# Side-chain changes in a nanobody directed at PilT

Target, twitching motility protein PilT from Chloroflexota (possibly a single domain): MTNKGKFVLDTNVIVSAVLMKKSVARQAFDTASQTGDILLSTDVIDELQEVLSRPAFDRYVDEEDRIKFLALLVKESTLIEISEKVTECRDPKDDKFLELAVNGKADLIISGDKDLQVLHPFRGIDILSPREFLDKPS

Starting nanobody: QVQLQESGGGLVQAGGSLRLSCAASGSTFSIIVAGWYRQAPGKQRELVAVILSGRTWYADSVKGRFTISRDNAKNTVYLQMDSLRPEDTAVYYCNAVLRDGVRADYWGQGTQVTVSS

The two are predicted to dock like this:
């Protein structure tokens, strides 16, 4: 390994990784965690907490275990302070991932959201699907 | 300069109770996530309890006996330990991530809990 990567994962990738152990999203999450640093902002943490607390997910994974996952993710990740705002996405709720990537100097955003993917490359930051990320040679 | 300070440890009879406290000093940033770990002699440190925004997780070995809580106004985290057993004997460490935007987690120095039979 020559350089550790800096990765931003969108909310859906992280949620899918929590809920589905044998998913492409989980493989991408594990690979990002093992080969580099996952970046987070307080806005992304707040969204993850809100989504992962939804009772609809109780049938897949107990809320306590979803909370444990998020807590450990926060402890292992690099927290980034957002000072520069970004307004680029068609859906403004997705701007937080661009902001995180810009402020954290990320190498890559991992997202299945086509509205983010059409911006690739964004200011030198790659935007790849979980499958594309896993298929890249290291 | 942020410091976590544990208190409330000590010697207690089996079946007894203790309340551990962990105070964050040197910072005005609120706690995002906090947890308690313990390490018995010759064993690896293990996660006992976690709290994130009022939601909790407990290891199976302590569920129903231990309760984690926090007081945001005091930037303090508590571990209420009831129905203590000799196997709960360990050094207990508090751990927290603060809303300071640049730091990984912070650790306390540990407090000894000894449960006699």
């Amino acid at each position: 390994m020559t350089n550790k990567g800096k990765f931003v994962l969108d909310t859906n990738v992280i949620v899918s990784a929590v809920l589905m152990k044998k998913s492409v999203a989980r493989q991408a999450f594990d690979t990002a965690s093992q080969t580099g640093d996952i970046l987070l902002s307080t806005d992304v943490i707040d969204e993850l907490q809100e989504v992962l607390s939804r009772p609809a997910f109780d049938r897949y994974v107990d809320e306590e275990d979803r909370i444990k996952f998020l807590a450990l993710l926060v402890k292992e990740s690099t927290l980034i302070e957002i000072s520069e705002k970004v307004t680029e996405c068609r859906d403004p709720k997705d701007d937080k991932f661009l902001e995180l990537a810009v402020n954290g100097k990320a190498d890559l955003i991992i997202s299945g959201d086509k509205d983010l993917q059409v911006l690739h490359p964004f200011r030198g930051i790659d935007i790849l699907s979980p499958r594309e990320f896993l298929d890249k040679p290291s | 300069q942020v410091q976590l300070q544990e208190s409330g440890g000590g010697l207690v009879q089996a079946g007894g109770s203790l309340r551990l406290s962990c105070a964050a000093s040197g910072s005005t940033f609120s706690i995002i996530v906090a947890g308690w770990y313990r390490q018995a002699p010759g064993k690896q440190r293990e996660l006992v309890a976690v709290i994130l925004s009022g939601r909790t997780w407990y290891a199976d070995s302590v569920k129903g006996r231990f309760t984690i809580s926090r007081d945001n106004a005091k930037n303090t985290v508590y571990l209420q330990m009831d129905s203590l057993r000799p196997e709960d004997t360990a050094v207990y460490y508090c751990n927290a991530v603060l809303r300071d935007g640049v730091r990984a987690d912070y650790w306390g120095q540990g407090t000894q809990v000894t449960v006699s039979s």

The site was a largely helical surface of the target, with hydrophobic residues (I45, I67, L70, A71, V74), acidic ones (D46, E63, E64, D65), lysines K68 and K75, and an adjoining loop containing L79, I80 and E81. All structures and binding effects described here were computed, not measured. Numbering is sequential along each chain and follows no antibody scheme. Mutations were always in the nanobody, and each trial was compared with the parent sequence, the best design up to that point.

## The CDR2 turn, CDR1 and the CDR3 tip

In the first trial, S53->G + G101->L was expected to leave binding about as it was. In CDR2, glycine kept a hydrogen bond to target Q49 through its backbone. In CDR3, leucine exchanged a backbone hydrogen bond with target E81 for side-chain packing. The starting sequence remained the parent.

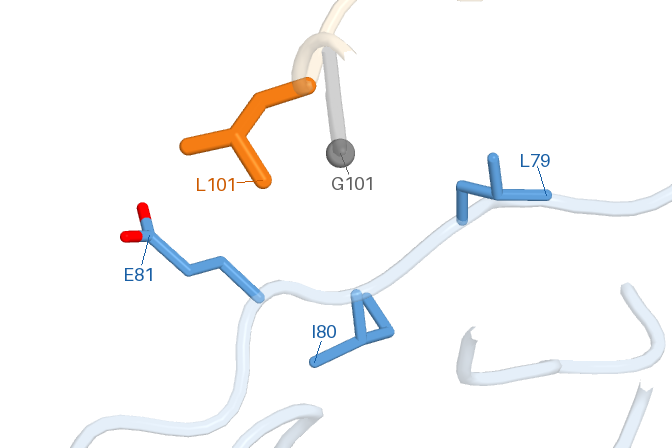
G101->L beside target L79, I80 and E81, with the old side chain gray, the new one orange and target residues blue. The close-ups each come from a single predicted structure, whose polar contacts are dashed; the text counts only contacts that most of the models share.

Predicted binding after I32->D + L52->N was far worse than that of the parent. I32 in CDR1 had rested on target I45, and L52 in CDR2 on target Q49, L70 and A71. The variant could not be placed reliably, plausibly because polar groups suited this mostly hydrophobic surface poorly.

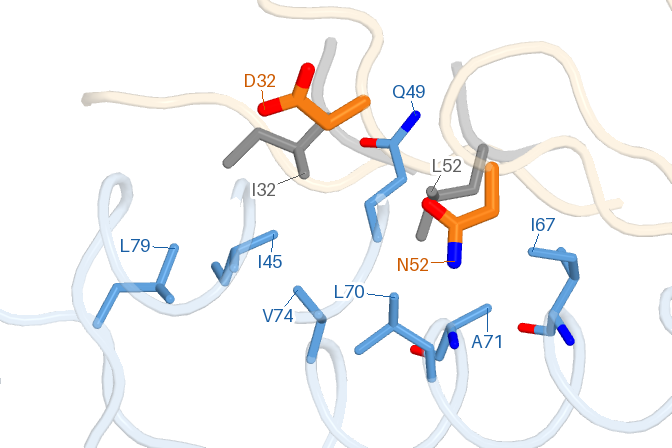
I32->D + L52->N laid onto the earlier design's pose, with target I45, Q49, L70 and A71.

The S53->K + G101->R variant was predicted to bind more tightly and became the parent. Lysine replaced the hydrogen bond to target Q49 with a salt bridge to target D46. R101 lost the backbone bond to target E81 and only grazed target L79, while nanobody R55 left target S53. The new charge pair was the likeliest benefit, although it was not tested alone.

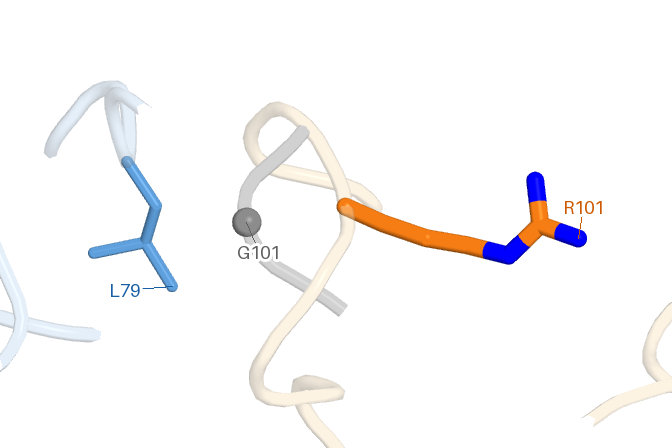
G101->R beside target L79.

## CDR1 and CDR3 near target V74 and K75

I32->A + A34->M was expected to weaken binding greatly. I32 had lightly touched target T42, I45, V74 and L79, whereas alanine reached only V74; position 34 made no steady contact in either form. Nanobody L52 gained a backbone hydrogen bond to target Q49 but left A71, and nanobody W57 lost its hydrogen bond to target D65. These shifts suggested that changes in CDR1 had unsettled CDR2.

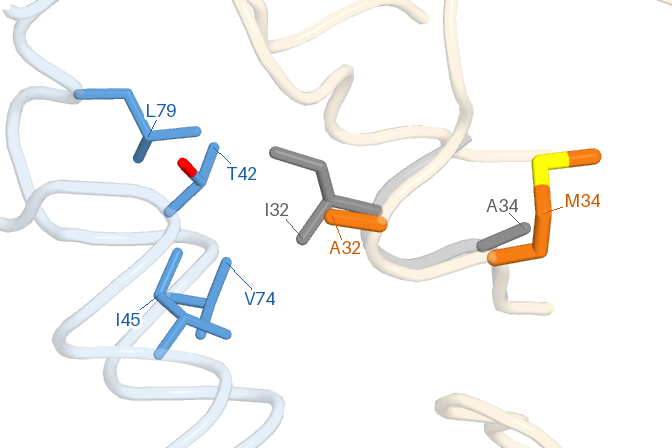
I32->A + A34->M with target T42, I45, V74 and L79.

Computed binding after V33->T + N95->Q was better than that of the parent, and both mutations were carried forward. Threonine, similar in shape to valine, kept target V74 but gave up A71. At the base of CDR3, N95 had by then only brushed target K75, and the longer glutamine lay against it. That extra reach may have helped.

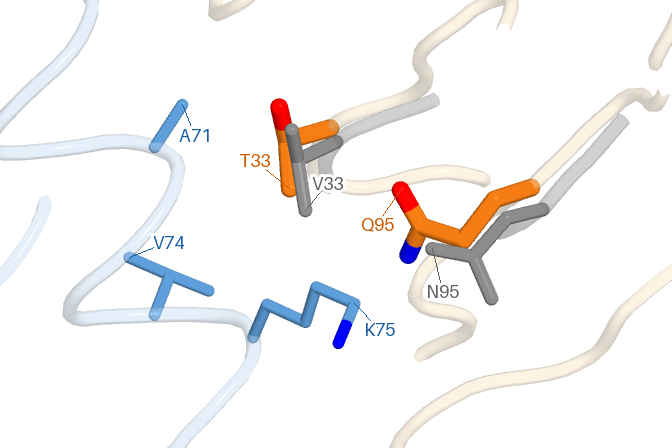
V33->T + N95->Q with target A71, V74 and K75.

The L98->G + R101->Y + D105->K variant was modelled to bind about as tightly as the parent and was not retained. Positions 98 and 101 stayed marginal to the target loop. Reversing the charge at 105 removed packing and a salt bridge with target K75, leaving a faint contact with target E76. The contacts did not explain why this loss was tolerated.

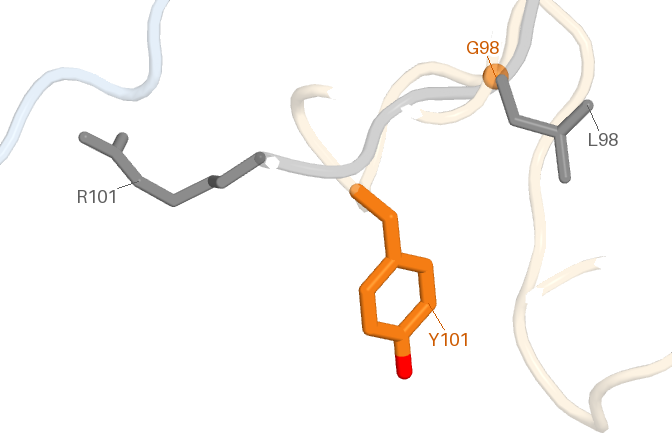
L98->G + R101->Y, with the old binder laid onto the new pose and no target residue close enough to be drawn.

## The helical face and the adjoining loop

L52->G + R55->N was expected to impair binding severely, and no dependable pose emerged. Glycine removed the side chain covering target Q49, L70 and A71. Asparagine lacked the charge and length with which R55 had paired with target E63 and lain along I67. Either loss could have deprived CDR2 of an anchor.

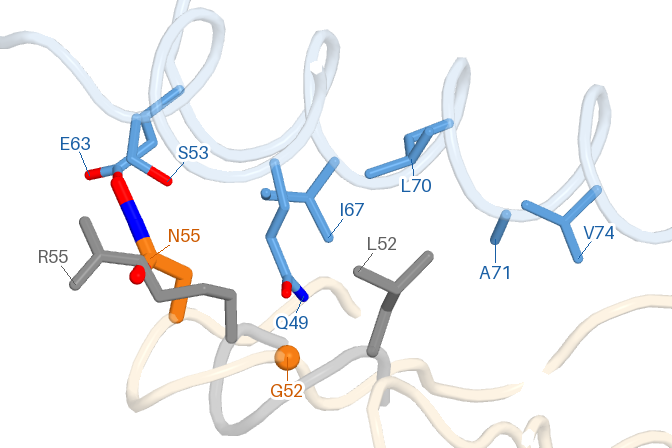
L52->G + R55->N with target Q49, E63, I67, L70 and A71.

After L98->Y + R99->N + R101->Y, predicted binding surpassed that of the parent, which this variant replaced. Y101 spread across target L79, I80 and E81, where arginine had only skimmed E81. N99 gave up arginine's contact with target T42 and, like Y98, merely brushed L79. Nanobody K53 also settled against target D46. The broad aromatic ring probably helped, but tyrosine had made little contact there in the earlier combination, so its fit appeared to depend on its neighbours.

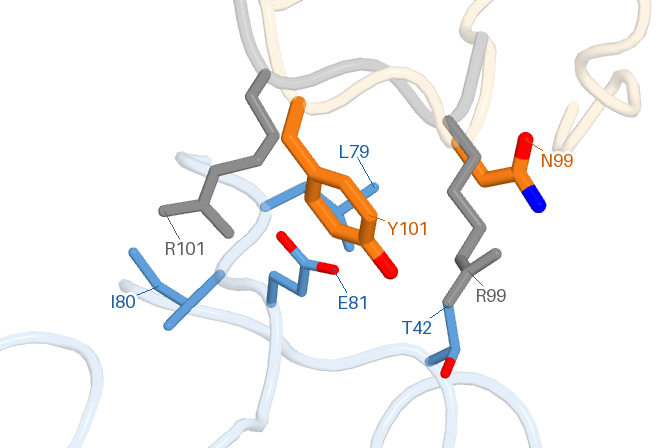
R99->N + R101->Y with target T42, L79, I80 and E81.

The I32->R + Y101->T + D105->G variant was predicted to bind far less tightly, and its placement was uncertain. A charged side chain replaced the isoleucine next to target I45 and L79, a small one replaced the ring on the target loop, and the carboxylate paired with target K75 disappeared. Their separate costs could not be distinguished.

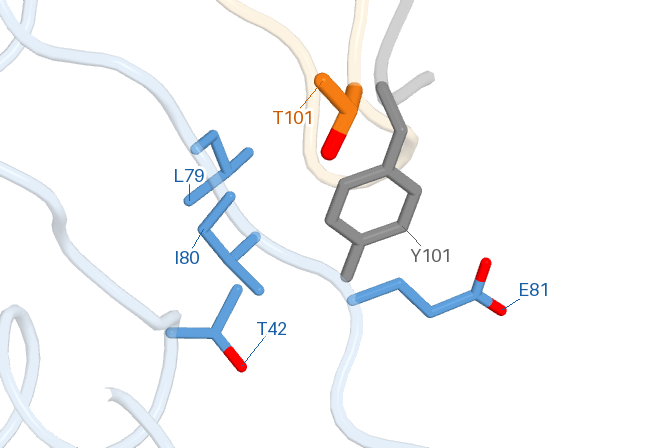
Y101->T laid onto the earlier design's pose, with target T42, L79, I80 and E81.

## CDR2 and CDR3 beside charged target residues

W57->I + D105->E was expected to weaken binding sharply. In CDR2, tryptophan had covered target E64 and K68 and hydrogen-bonded to D65; isoleucine, with no side-chain donor, met I67 and K68 instead. Nanobody I32, L52 and K53 also lost packing against target I45, Q49 and D46, respectively. Since E105 preserved the interactions with target K75, removal of the indole was the more probable cause.

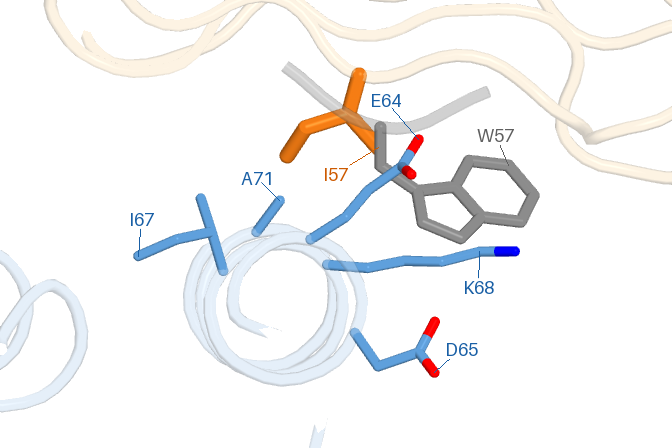
W57->I with target E64, D65, I67, K68 and A71.

Modelled binding after T56->N + Y101->E + A104->N fell below that of the parent. Position 56 remained peripheral, while N104 gained hydrogen bonds to the backbone of target S77 and L79 and contact with T78. E101, however, lost target L79 and I80 and brought a negative charge close to E81. Repulsion and reduced coverage may have outweighed the added bonds.

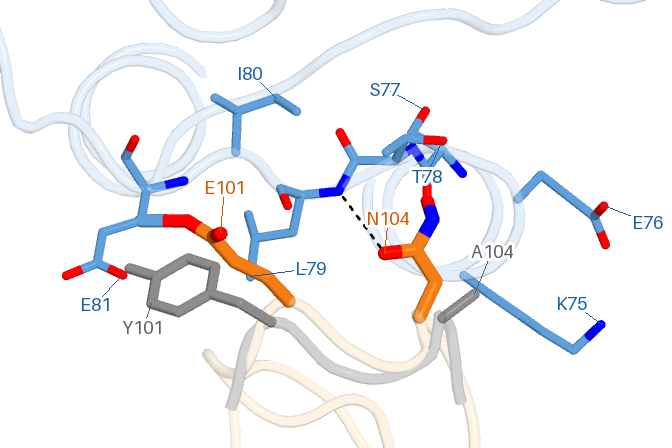
Y101->E + A104->N with the target stretch from K75 to E81.

The R55->M + T56->D variant was computed to bind less tightly. Methionine kept target I67 and reached Q49 but could not form the salt bridge to E63, and D56 put an acid near target E64. Nanobody V50 gained target A71, while I32 and K53 lost packing against target I45 and D46. The shift toward negative charge probably suited this acidic patch poorly.

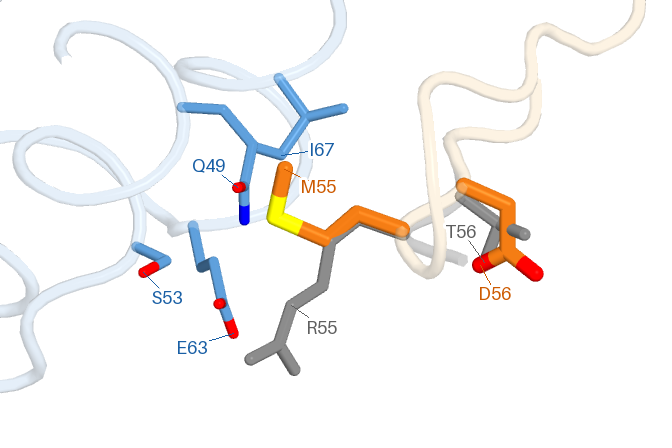
R55->M + T56->D with target Q49, S53, E63 and I67.

## Side chains around target I45, Q49 and V74

I32->L + K53->S + Y101->G was expected to reduce binding substantially. Leucine held target L79 but not I45, serine lost the salt bridge to target D46, and glycine left the target loop almost uncovered. Nanobody L52 also withdrew from target Q49. New contacts from nanobody V50 and R103, to target A71 and T78 respectively, apparently did not compensate.

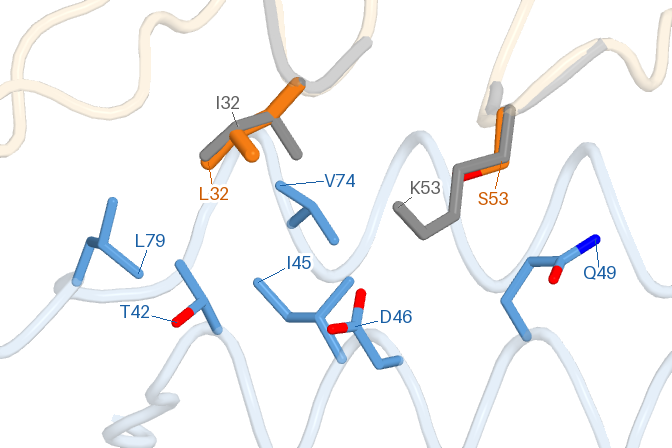
I32->L + K53->S with target I45, D46, Q49, V74 and L79.

Predicted binding after T33->A + K53->L was much poorer than that of the parent, and the complex could not be modelled with confidence. Alanine shortened the side chain that had met target V74. Leucine offered a hydrocarbon where lysine had paired with target D46, a plausible mismatch beside a carboxylate.

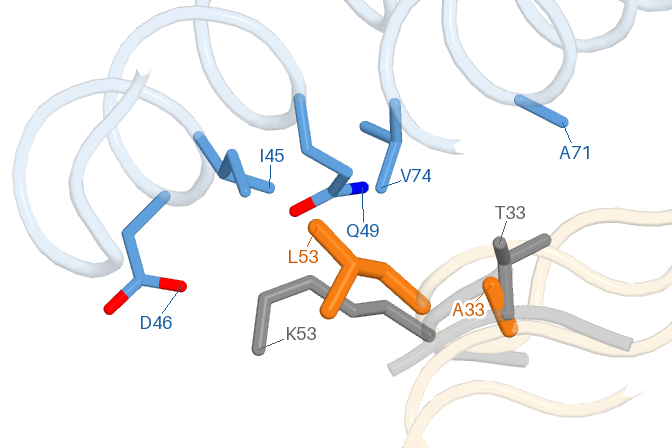
T33->A + K53->L laid onto the earlier design's pose, with target D46, Q49, A71 and V74.

The L52->W + A104->E variant was predicted to bind less tightly. Tryptophan kept leucine's partners, added target I45 and V74, and hydrogen-bonded to Q49; E104 made no steady contact. Nanobody I32 lost target I45, T33 moved from target V74 to A71, and K53 gained a hydrogen bond to target Q49 but lost packing against D46. The large ring seemed to take over surface its neighbours had already covered.

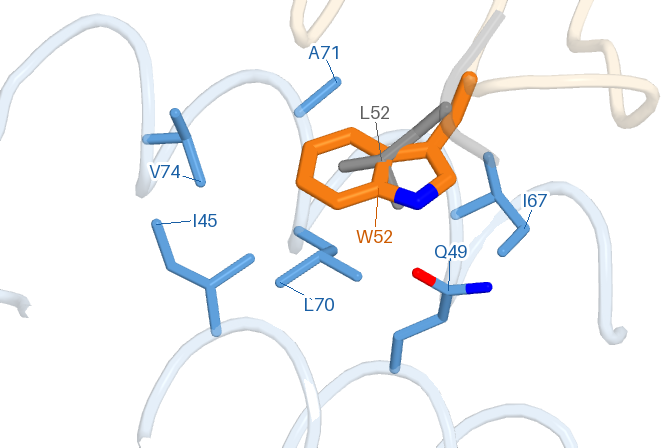
L52->W with target I45, Q49, L70, A71 and V74.

V97->L + N99->P was expected to weaken binding greatly. In CDR3, valine had spanned target V74 and K75, whereas leucine met only V74. Position 99 still just grazed target L79. Nanobody L52, K53 and D105 lost packing against target Q49, D46 and K75, respectively. Altered branching or proline's backbone constraint may have shifted the loop and, with it, the wider interface.

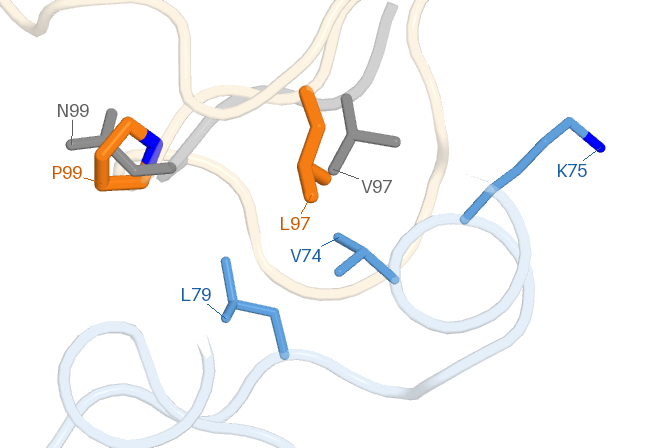
V97->L + N99->P with target V74, K75 and L79.

## The resulting interface

The best design came from the eighth trial and carried V33->T + S53->K + N95->Q + L98->Y + R99->N + G101->Y relative to the start. It was predicted to bind far better than the starting nanobody, with a confidently modelled interface.

Its sequence: QVQLQESGGGLVQAGGSLRLSCAASGSTFSIITAGWYRQAPGKQRELVAVILKGRTWYADSVKGRFTISRDNAKNTVYLQMDSLRPEDTAVYYCQAVYNDYVRADYWGQGTQVTVSS

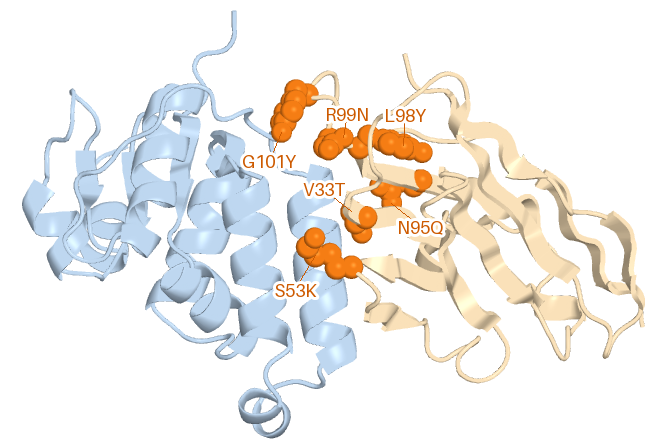
The final complex, with the target pale blue, the nanobody pale orange and side chains that differ from the start as orange spheres.

Although mutations were only tested in combination, the predictions favored a consistent arrangement. At the centre, they preferred medium-sized, mostly branched nanobody side chains: I32 against target I45 and L79, L52 against Q49, L70 and A71, and T33 and V97 against V74. Around these, positive charges faced the target's acids, with K53 at D46, R55 at E63 and framework K63 at E64.

Aromatic residues were favored at either end, W57 at target E64, D65 and K68, and Y101 across the target's L79–E81 loop. Target K75 was met by nanobody Q95, V97, D105 and framework W107, although the acid at 105 proved dispensable in one combination.

On these predictions, a binder should avoid charged or very small residues at 32, polar, tiny or oversized ones at 52, loss of the positive charge at 53 or 55, loss of the ring at 57, and acids near target E64 or E81. Added contacts should be judged by whether the neighbouring side chains keep theirs.